The target is a peptidyl-prolyl cis-trans isomerase from a PVC group bacterium: MDIRIVLKTSKGDIEATLFASKVPMTAANYLNLATKGFYDGLTFHRVIPDFMIQGGDPEGTGRGGPGYKFGDEFDPSLRHTKPGIFSMANSGPGTNGSQFFITHGPTIWLDGKHSVFGEVTKGMDVVNTISKGDKIVKIEILDSTTALFAAQSENLAKWNAVLKK

The starting binder is a nanobody, numbered sequentially along its chain: QVQLQESGGGLVQAGGSLRLSCAVSGSIFSGLNMGWYRQAPGKQREFVASISTAGGTVYRDSVKGRFTISRDNAKNTVYLQMNSLKPEDTAVYYCNAVRLLSSWSLDVDKYWGQGTQVTVSS

In silico complex, binder last:
């Protein structure tokens, strides 16, 4: 079951759907971090006009993450073909952590290299207005994560052991 | 110094056609992901079409089936063939290039042309 969120930012709200049915590991990571307040107050530290906005680094430098890394999760139906794609930033294969980006438009050269895990359903005007230094205020989760987190319990156990520190 | 020069804009009647060209200099053209954007007065710039270094294409839904992006690497030129034009296609059309700085491709350089006006009269 896919999961709806509201990404509240310093420029307004972005409504999105996370593709938990097709990419459950990636969706569970993002939602787990969100429920723990990990993203609260973090910035969009890298914004490239007419390309994407990138955030979710607790250090605000592009070098940080949640203390763990996990593997890529590619679904052939999930591609960077439009504005508002949520996708994982990384530094190579299998290096996903907490950093993510939201596209301003199609970026198909990223397909097969970055795990797509969601899409904007409302608020592309907010995405287009965000500048470097704008903040993630809060991520509200509008659907139950119970089934997703149960299905991902082994991953969550490993990740949460790191996050407690 | 990547430079992009658009041409081929103009005034056309609804239902008509135009072909936009974008000549590229100052970089290896075959290594650039190319695209077209447009901006109507008072509106945000919007994506129209893109063509990757590998030839893959993407179109804005409202132009699918009417517009075709293509590239000629020998002439360092990208084209936008616009058929069945509608008044809502009226805008300044901008050529765009994206050069990847690494294999993971979030590290990019982007370049823009100066734009060419397309006006579709009803």
């Amino acid at each position: 079951m896919d999961i709806r969120i509201v990404l509240k930012t310093s420029k307004g709200d972005i409504e999105a759907t996370l593709f938990a049915s097709k990419v459950p590991m990636t969706a569970a990571n993002y939602l787990n971090l969100a429920t723990k307040g990990f993203y609260d107050g973090l910035t969009f530290h890298r914004v490239i006009p007419d390309f994407m906005i990138q955030g979710g680094d607790p250090e605000g430098t592009g070098r940080g993450g949640p203390g763990y890394k996990f593997g890529d999760e590619f679904d052939p139906s999930l591609r960077h073909t439009k504005p508002g794609i949520f996708s994982m930033a990384n530094s190579g294969p299998g290096t996903n952590g907490s950093q993510f980006f939201i596209t301003h438009g199609p970026t198909i050269w990223l397909d097969g290299k970055h795990s797509v895990f969601g899409e904007v359903t409302k608020g592309m005007d907010v995405v287009n207005t965000i500048s470097k230094g704008d903040k993630i205020v809060k991520i509200e989760i509008l659907d139950s994560t119970t089934a997703l987190f149960a299905a991902q319990s082994e991953n969550l156990a490993k990740w949460n052991a790191v996050l407690k520190k | 110094q990547v430079q992009l020069q658009e041409s081929g804009g103009g005034l056309v009647q609804a239902g008509g056609s135009l072909r936009l060209s974008c000549a590229v200099s100052g970089s290896i053209f075959s290594g650039l992901n190319m695209g077209w954007y447009r901006q109507a007065p008072g509106k945000q710039r919007e994506f129209v079409a893109s063509i990757s270094t590998a030839g893959g294409t993407v179109y804005r839904d409202s132009v699918k089936g009417r517009f075709t992006i293509s590239r000629d690497n020998a002439k360092n030129t990208v084209y936008l063939q616009m058929n069945s034009l509608k008044p809502e296609d009226t805008a300044v059309y901008y050529c765009n290039a994206v050069r990847l700085l690494s294999s993971w491709s979030l590290d990019v350089d982007k370049y823009w042309g100066q734009g060419t006006q397309v006006t579709v009269s009803s």

At the site, the nanobody's CDR3 loop reaches a hydrophobic patch formed by target Ala89, Phe101, Leu110 and His114. Nearby, target Trp109 meets CDR1 and CDR3, target Pro106 and Ile108 meet CDR2, and target Arg46 and Asp50 form salt bridges with the binder. All structures and binding outcomes here are computed, not measured.

Each mutant is built on the best design so far, called the working design. Mutations are always in the binder, and the residues they touch are the target's.

The first mutant changes CDR3: Leu100 to Tyr, Ser103 to Thr and Val108 to Ile. The original residues touch Trp109, Lys113 and Phe51, respectively. Once the mutations are introduced, the predicted interaction weakens. Tyr100 gains a hydrogen bond to the Trp109 backbone, but position 103 loses its backbone bond to Lys113, and binder Lys110 its bond to Asp50. The losses may outweigh the gain, and the starting design stays.

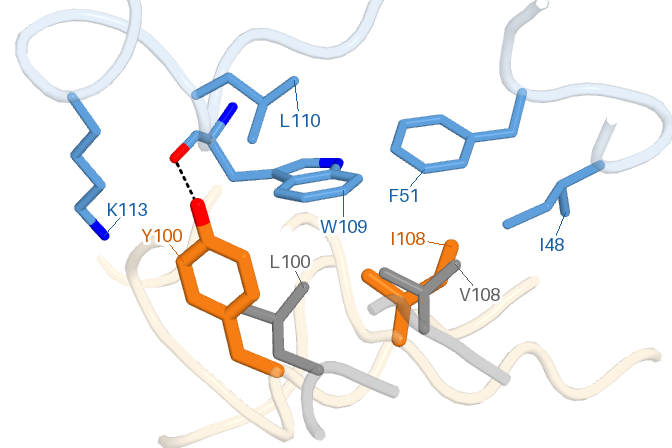
Leu100 to Tyr and Val108 to Ile near target Phe51 and Trp109, with old side chains gray, new ones orange and target residues blue. In every panel, a dashed line is a polar contact in that particular model; only those that persist from model to model count as bonds in the text.

Next, Val108 to Ile is paired with Ser105 to Gly. The valine rests on Phe51, while the serine has no lasting contact. Put simply, the pair is predicted to make the binder stick more tightly, and this becomes the working design. The longer isoleucine reaches Trp109 as well as Phe51. Glycine adds no steady contact but may ease the loop's bend, so either could be responsible.

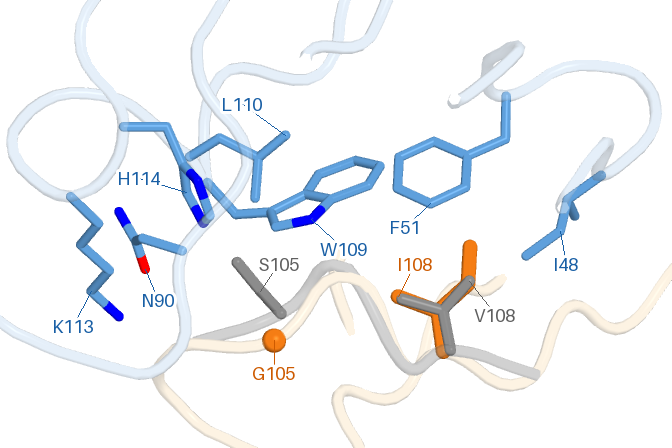
Val108 to Ile and Ser105 to Gly near target Phe51, Trp109 and Leu110.

Ser103 to Pro and Lys110 to Arg alter a residue that grazes Lys113 and one that hydrogen-bonds to the Asp50 backbone. Compared with the working design, the mutant is predicted to roughly preserve affinity, and is not adopted. Pro103 makes a backbone bond to Lys113, and Arg110 does much the same job as lysine.

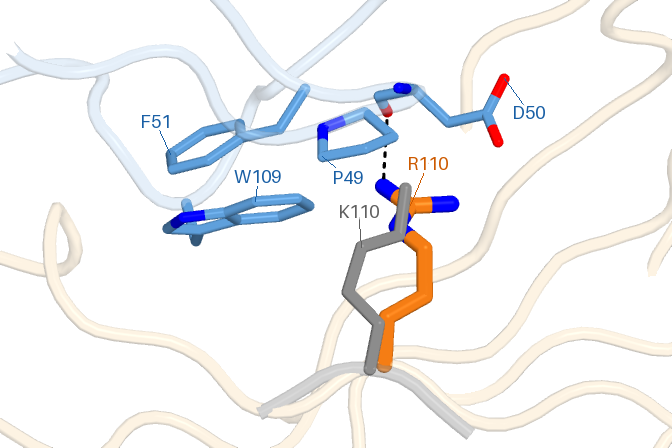
Lys110 to Arg beside target Pro49, Asp50 and Phe51.

Now consider Leu100 to Phe with Leu106 to Lys. Leu100 lies against Trp109, while Leu106 occupies the hydrophobic patch and makes a backbone hydrogen bond to Arg46. Swapped into the working design, the pair severely impairs predicted binding. No reliable bound arrangement emerges, so contacts offer no explanation, though burying a charge in that patch would plausibly be costly.

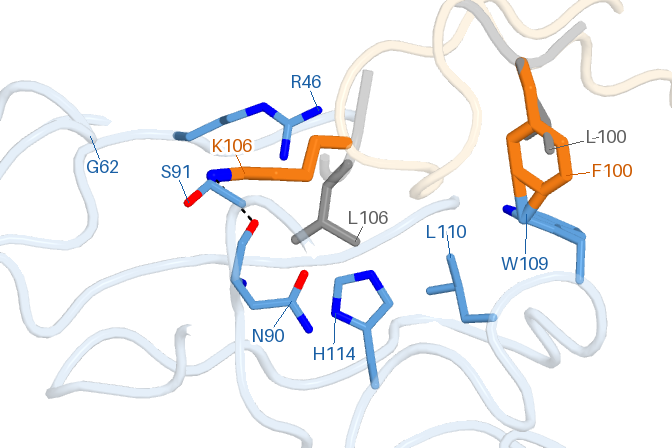
Leu106 to Lys and Leu100 to Phe near target Arg46, Trp109 and His114.

Leu106 to Phe changes the same patch residue, while Lys110 to Glu changes the partner of Asp50. In the model, this appears to compromise binding badly. Phe106 touches more residues, adding Met52 and Gln54, but binder Trp104 loses its bond to His114. Glu110 loses the hydrogen bond to Asp50 and puts like charges together. Crowding, repulsion or both may be at work.

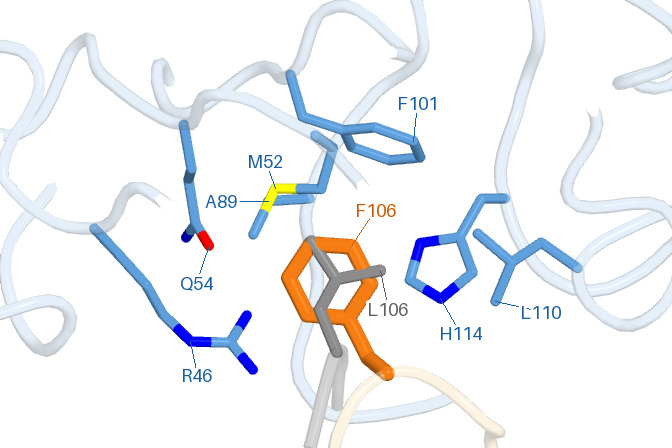
Leu106 to Phe among target Arg46, Met52, Gln54, Phe101 and His114.

Another mutant spans all three loops with Asn33 to Arg, Gly56 to Thr and Leu100 to Met. Asn33 and Leu100 contact Trp109, and Gly56 brushes target Ile108. With these in place, the computed interaction weakens sharply. Arg33 and Met100 still meet Trp109, but binder Val98 no longer does, and the Asp107 salt bridge to target Arg46 and the Trp104 bond to target His114 disappear. The new side chains may displace CDR3.

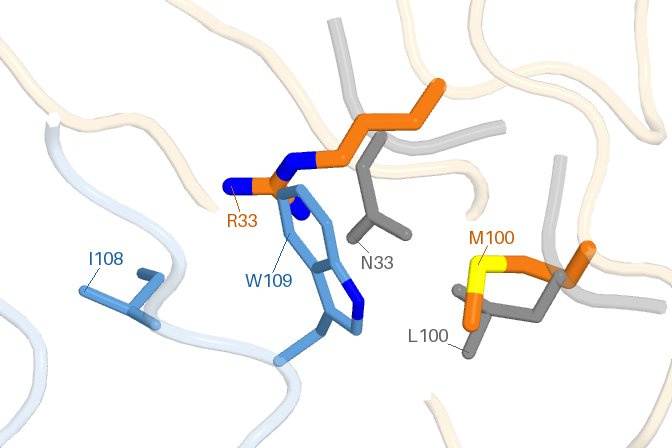
Asn33 to Arg and Leu100 to Met beside target Ile108 and Trp109.

Val58 to Ile comes with Val98 to Ala. Val58, in CDR2, covers target Pro106 and Ile108, and Val98, at the base of CDR3, touches Trp109. The binder is predicted to stick far less tightly. Ile58 extends to Thr81, but Ala98 hardly reaches Trp109. A gap beside the tryptophan ring is the likelier cause.

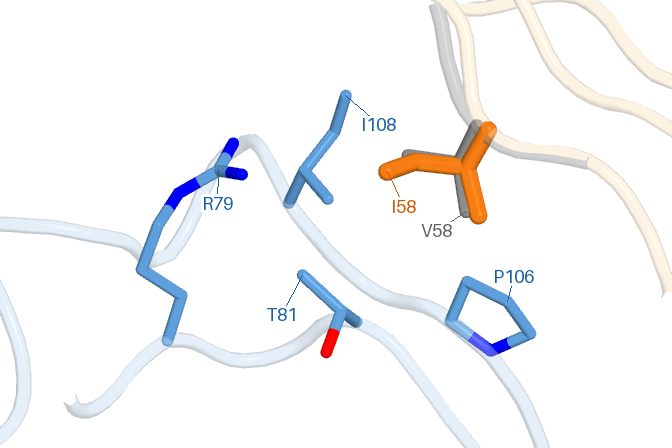
Val58 to Ile near target Thr81, Pro106 and Ile108.

Leu100 to Tyr and Leu106 to Gln replace the leucines on Trp109 and in the hydrophobic patch. Relative to the working design, they are predicted to reduce affinity greatly. The model finds no convincing complex. A polar amide may suit the patch poorly, although Tyr100 was also part of an earlier setback.

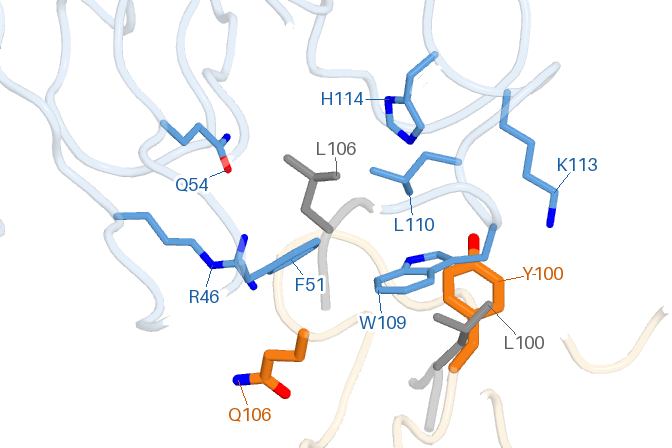
Leu106 to Gln and Leu100 to Tyr, overlaid on the working design's pose, near target Arg46, Gln54 and Trp109.

Val98 to Arg and Leu100 to Phe enlarge two neighbors of Trp109. Placed in the working design, they severely impair computed binding. The binder's position becomes uncertain, so we can only infer that the space around the tryptophan may not accommodate this much bulk or charge.

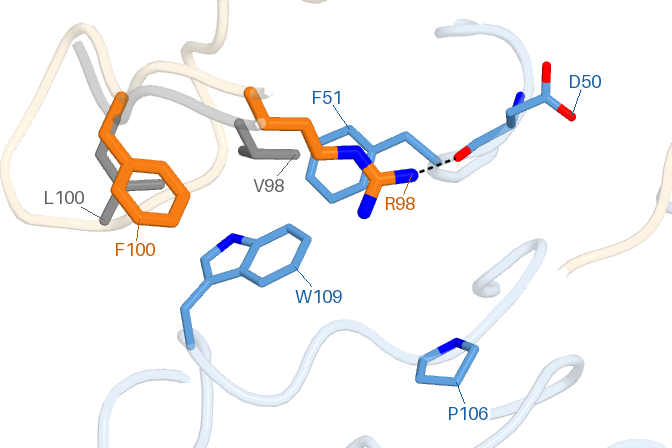
Val98 to Arg and Leu100 to Phe around target Trp109, with Asp50 and Phe51.

Leu100 to Ile and Leu106 to Arg revisit the Trp109 contact and the patch. In the prediction, they appear to compromise binding heavily. Ile100 stays on Trp109, though binder Asn33 loses touch with it. Arg106 bonds to the Asn90 backbone but gives up Ala89, Phe101 and Leu110, and a polar bond probably cannot repay that lost packing.

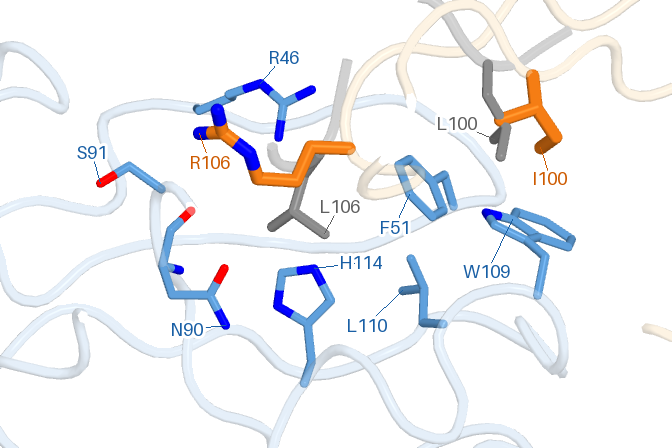
Leu106 to Arg and Leu100 to Ile near target Arg46, Asn90, Trp109 and His114.

Take Ser52 to Thr with Trp104 to Arg. The serine, in CDR2, skims target Ile108. The tryptophan lies over Ser91, Gly92, Pro93 and Lys113, with a backbone bond to His114. Once both mutations are made, the predicted interaction strengthens, giving a new working design. Thr52 now packs against target Ile108. Arg104 gives up Pro93, keeps the His114 bond, and adds hydrogen bonds to Asn90 and the Lys113 backbone. These polar loops seem to suit a long hydrogen-bond donor, though threonine's extra methyl may also contribute.

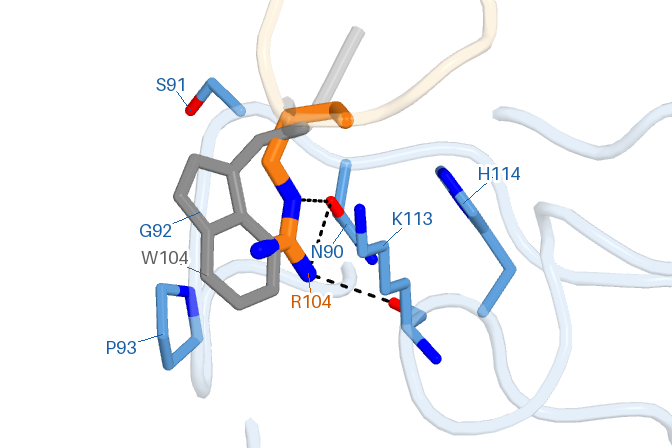
Trp104 to Arg among target Asn90, Ser91, Gly92, Lys113 and His114.

Arg104 to Phe replaces that donor, and binder Ile108 to Phe changes a contact with Phe51. Together they are expected to make the binder stick much less tightly. Phe104 rests on Gly92 and Pro93 with none of arginine's hydrogen bonds, while Phe108 still meets Phe51. The missing bonds are a likely cause, but added bulk at 108 could matter too.

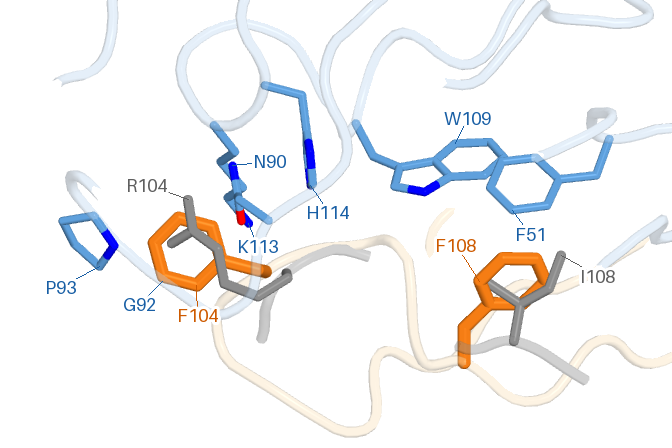
Arg104 to Phe and Ile108 to Phe near target Phe51, Gly92, Pro93 and His114.

Arg104 to Tyr and Leu106 to Arg change the partner of Asn90 and the occupant of the patch, which here also touches Phe51. Against the working design, the mutant is predicted to reduce affinity steeply. It yields no trustworthy pose, but the outcome agrees with the earlier Arg106 mutant.

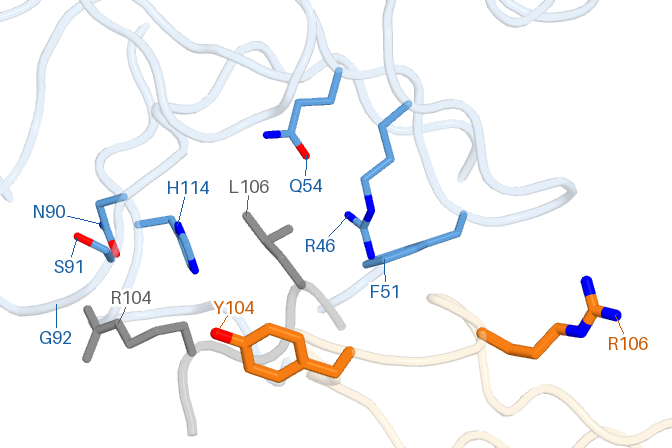
Arg104 to Tyr and Leu106 to Arg, overlaid on the working design's pose, near target Arg46, Asn90 and His114.

Leu100 to Ile returns alongside Lys110 to Phe. The leucine touches Trp109, and the lysine bonds to the backbone of Pro49 and Asp50. Swapped in, the pair barely alters predicted binding and is not kept. Ile100 holds its contact, while Phe110 trades hydrogen bonds for packing on Asp50 and Phe51. Isoleucine thus seems tolerable at 100, pointing to Arg106 as the problem when those two were combined.

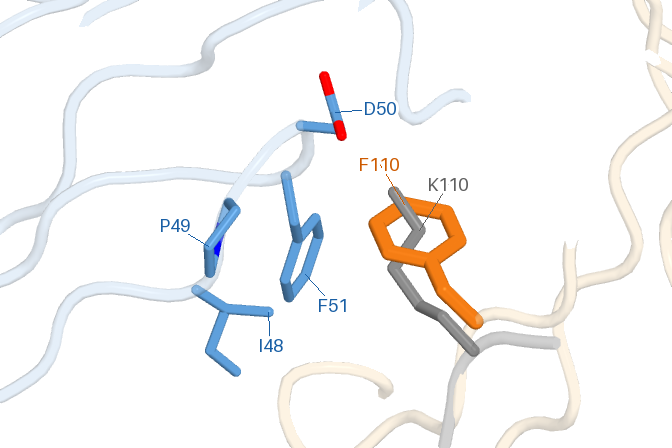
Lys110 to Phe beside target Ile48, Pro49, Asp50 and Phe51.

Gly56 to Asn, Val58 to Leu and Ser102 to Gly come together. Gly56 grazes target Ile108, Val58 covers it and Pro106, and Ser102 has no stable partner. Computationally, the trio appears to boost binding, and all three are carried forward. Leu58 reaches Thr81, while Asn56 and Gly102 add no firm contact. Binder Ile108 regains Trp109, though a few contacts around target Pro49 to Phe51 fade. Wider coverage by Leu58 may help, but Ile58 also reached Thr81, in a mutant that fared poorly with Ala98, and no mutation is isolated.

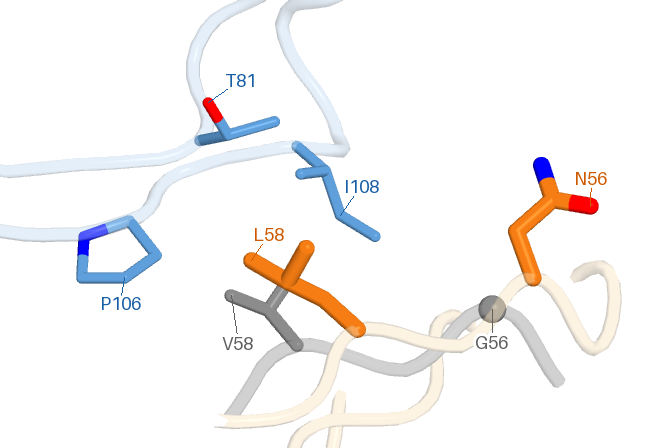
Val58 to Leu and Gly56 to Asn near target Thr81, Pro106 and Ile108.

Ile28 to Asp changes a CDR1 residue with no steady contact, and Ser103 to Pro one whose backbone bonds to Lys113. With both introduced, the modelled interaction persists essentially unaltered, so the working design stays. Asp28 finds no partner and Pro103 keeps the bond, which evidently does not require serine.

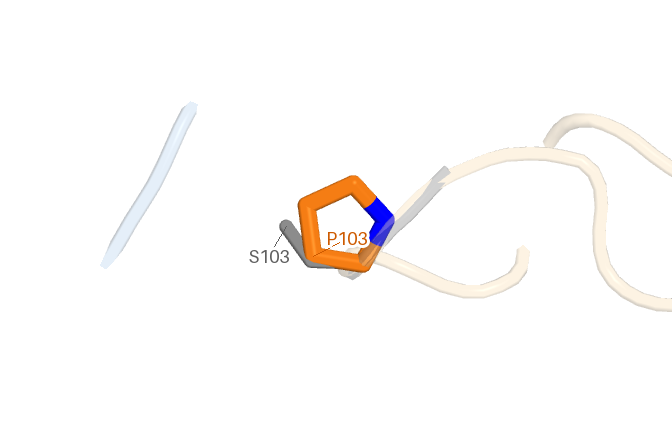
Ser103 to Pro, with no target residue close enough to be drawn.

Thr57 to Asn, Leu106 to Ile and binder Ile108 to Val follow. Thr57 brushes target Ile108, Leu106 fills the patch, and binder Ile108 spans Phe51 and Trp109. In short, the mutant is predicted to stick far less tightly. Asn57 remains marginal, Ile106 gains Phe51 but loses Leu110, and Val108 loses Trp109. Even leucine's isomer may fit the patch poorly, although the shorter residue at 108 could share the blame.

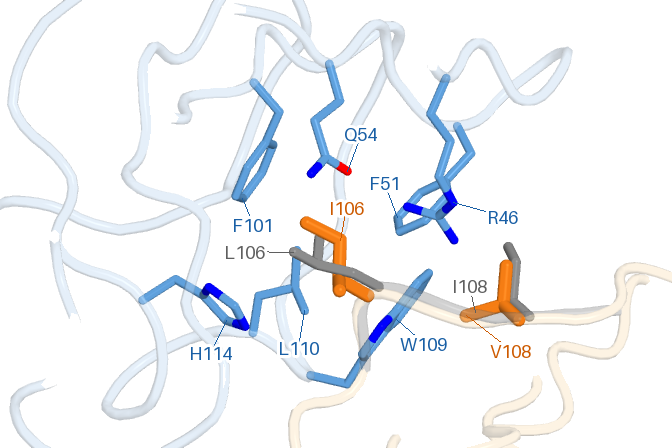
Leu106 to Ile and Ile108 to Val near target Phe51, Phe101, Trp109 and Leu110.

Thr57 to Arg, Val98 to Ala and Leu106 to His alter the light touch on target Ile108, a Trp109 contact and the patch residue. Compared with the working design, they are predicted to reduce affinity greatly. No dependable complex is available to inspect, but every earlier mutant changing 98 or 106 also fared badly.

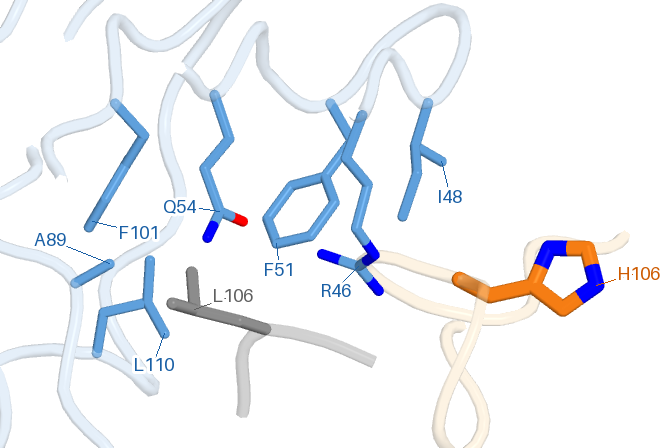
Leu106 to His, overlaid on the working design's pose, among target Arg46, Ala89, Phe101 and Leu110.

The best design overall carries Ser52 to Thr, Gly56 to Asn, Val58 to Leu, Ser102 to Gly, Trp104 to Arg, Ser105 to Gly and Val108 to Ile. It is predicted to bind far better than the start, with a confidently modelled interface in which Gly105 also makes a backbone bond to Trp109.

Its sequence is: QVQLQESGGGLVQAGGSLRLSCAVSGSIFSGLNMGWYRQAPGKQREFVASITTAGNTLYRDSVKGRFTISRDNAKNTVYLQMNSLKPEDTAVYYCNAVRLLGSRGLDIDKYWGQGTQVTVSS

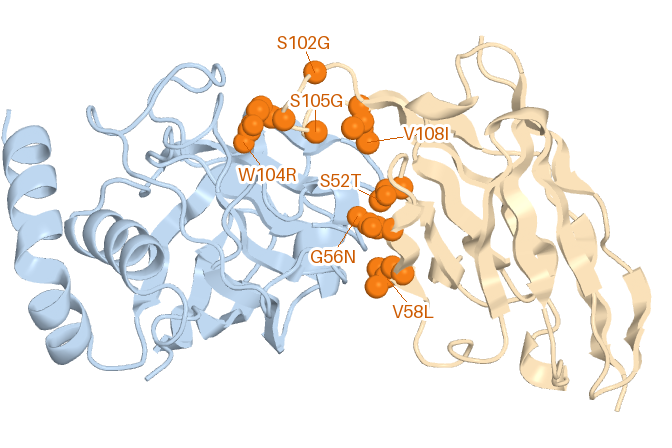
The final complex, with the target pale blue, the binder pale orange and side chains that differ from the start as orange spheres.

What does this target want? The predictions favor leucine at binder position 106, in the patch of target Ala89, Phe101, Leu110 and His114. Around target Trp109 they favor Asn33 and aliphatic side chains: Val98, leucine or isoleucine at 100, and Ile108, which also meets target Phe51. They favor arginine at 104 for hydrogen bonds to the target's loops, glycines at 102 and 105, and Thr52 and Leu58 over target Ile108. The salt bridges from binder Asp107 to target Arg46 and from binder Arg45 to target Asp50 remain in the best design. Position 103 tolerates proline, and 110 arginine or phenylalanine.

Because mutations came in groups, the warnings are inferences. The predictions disfavor replacing Leu106, shrinking or charging Val98, aromatic rings at 100 or 108, phenylalanine or tyrosine in place of Arg104, and glutamate at 110 beside target Asp50.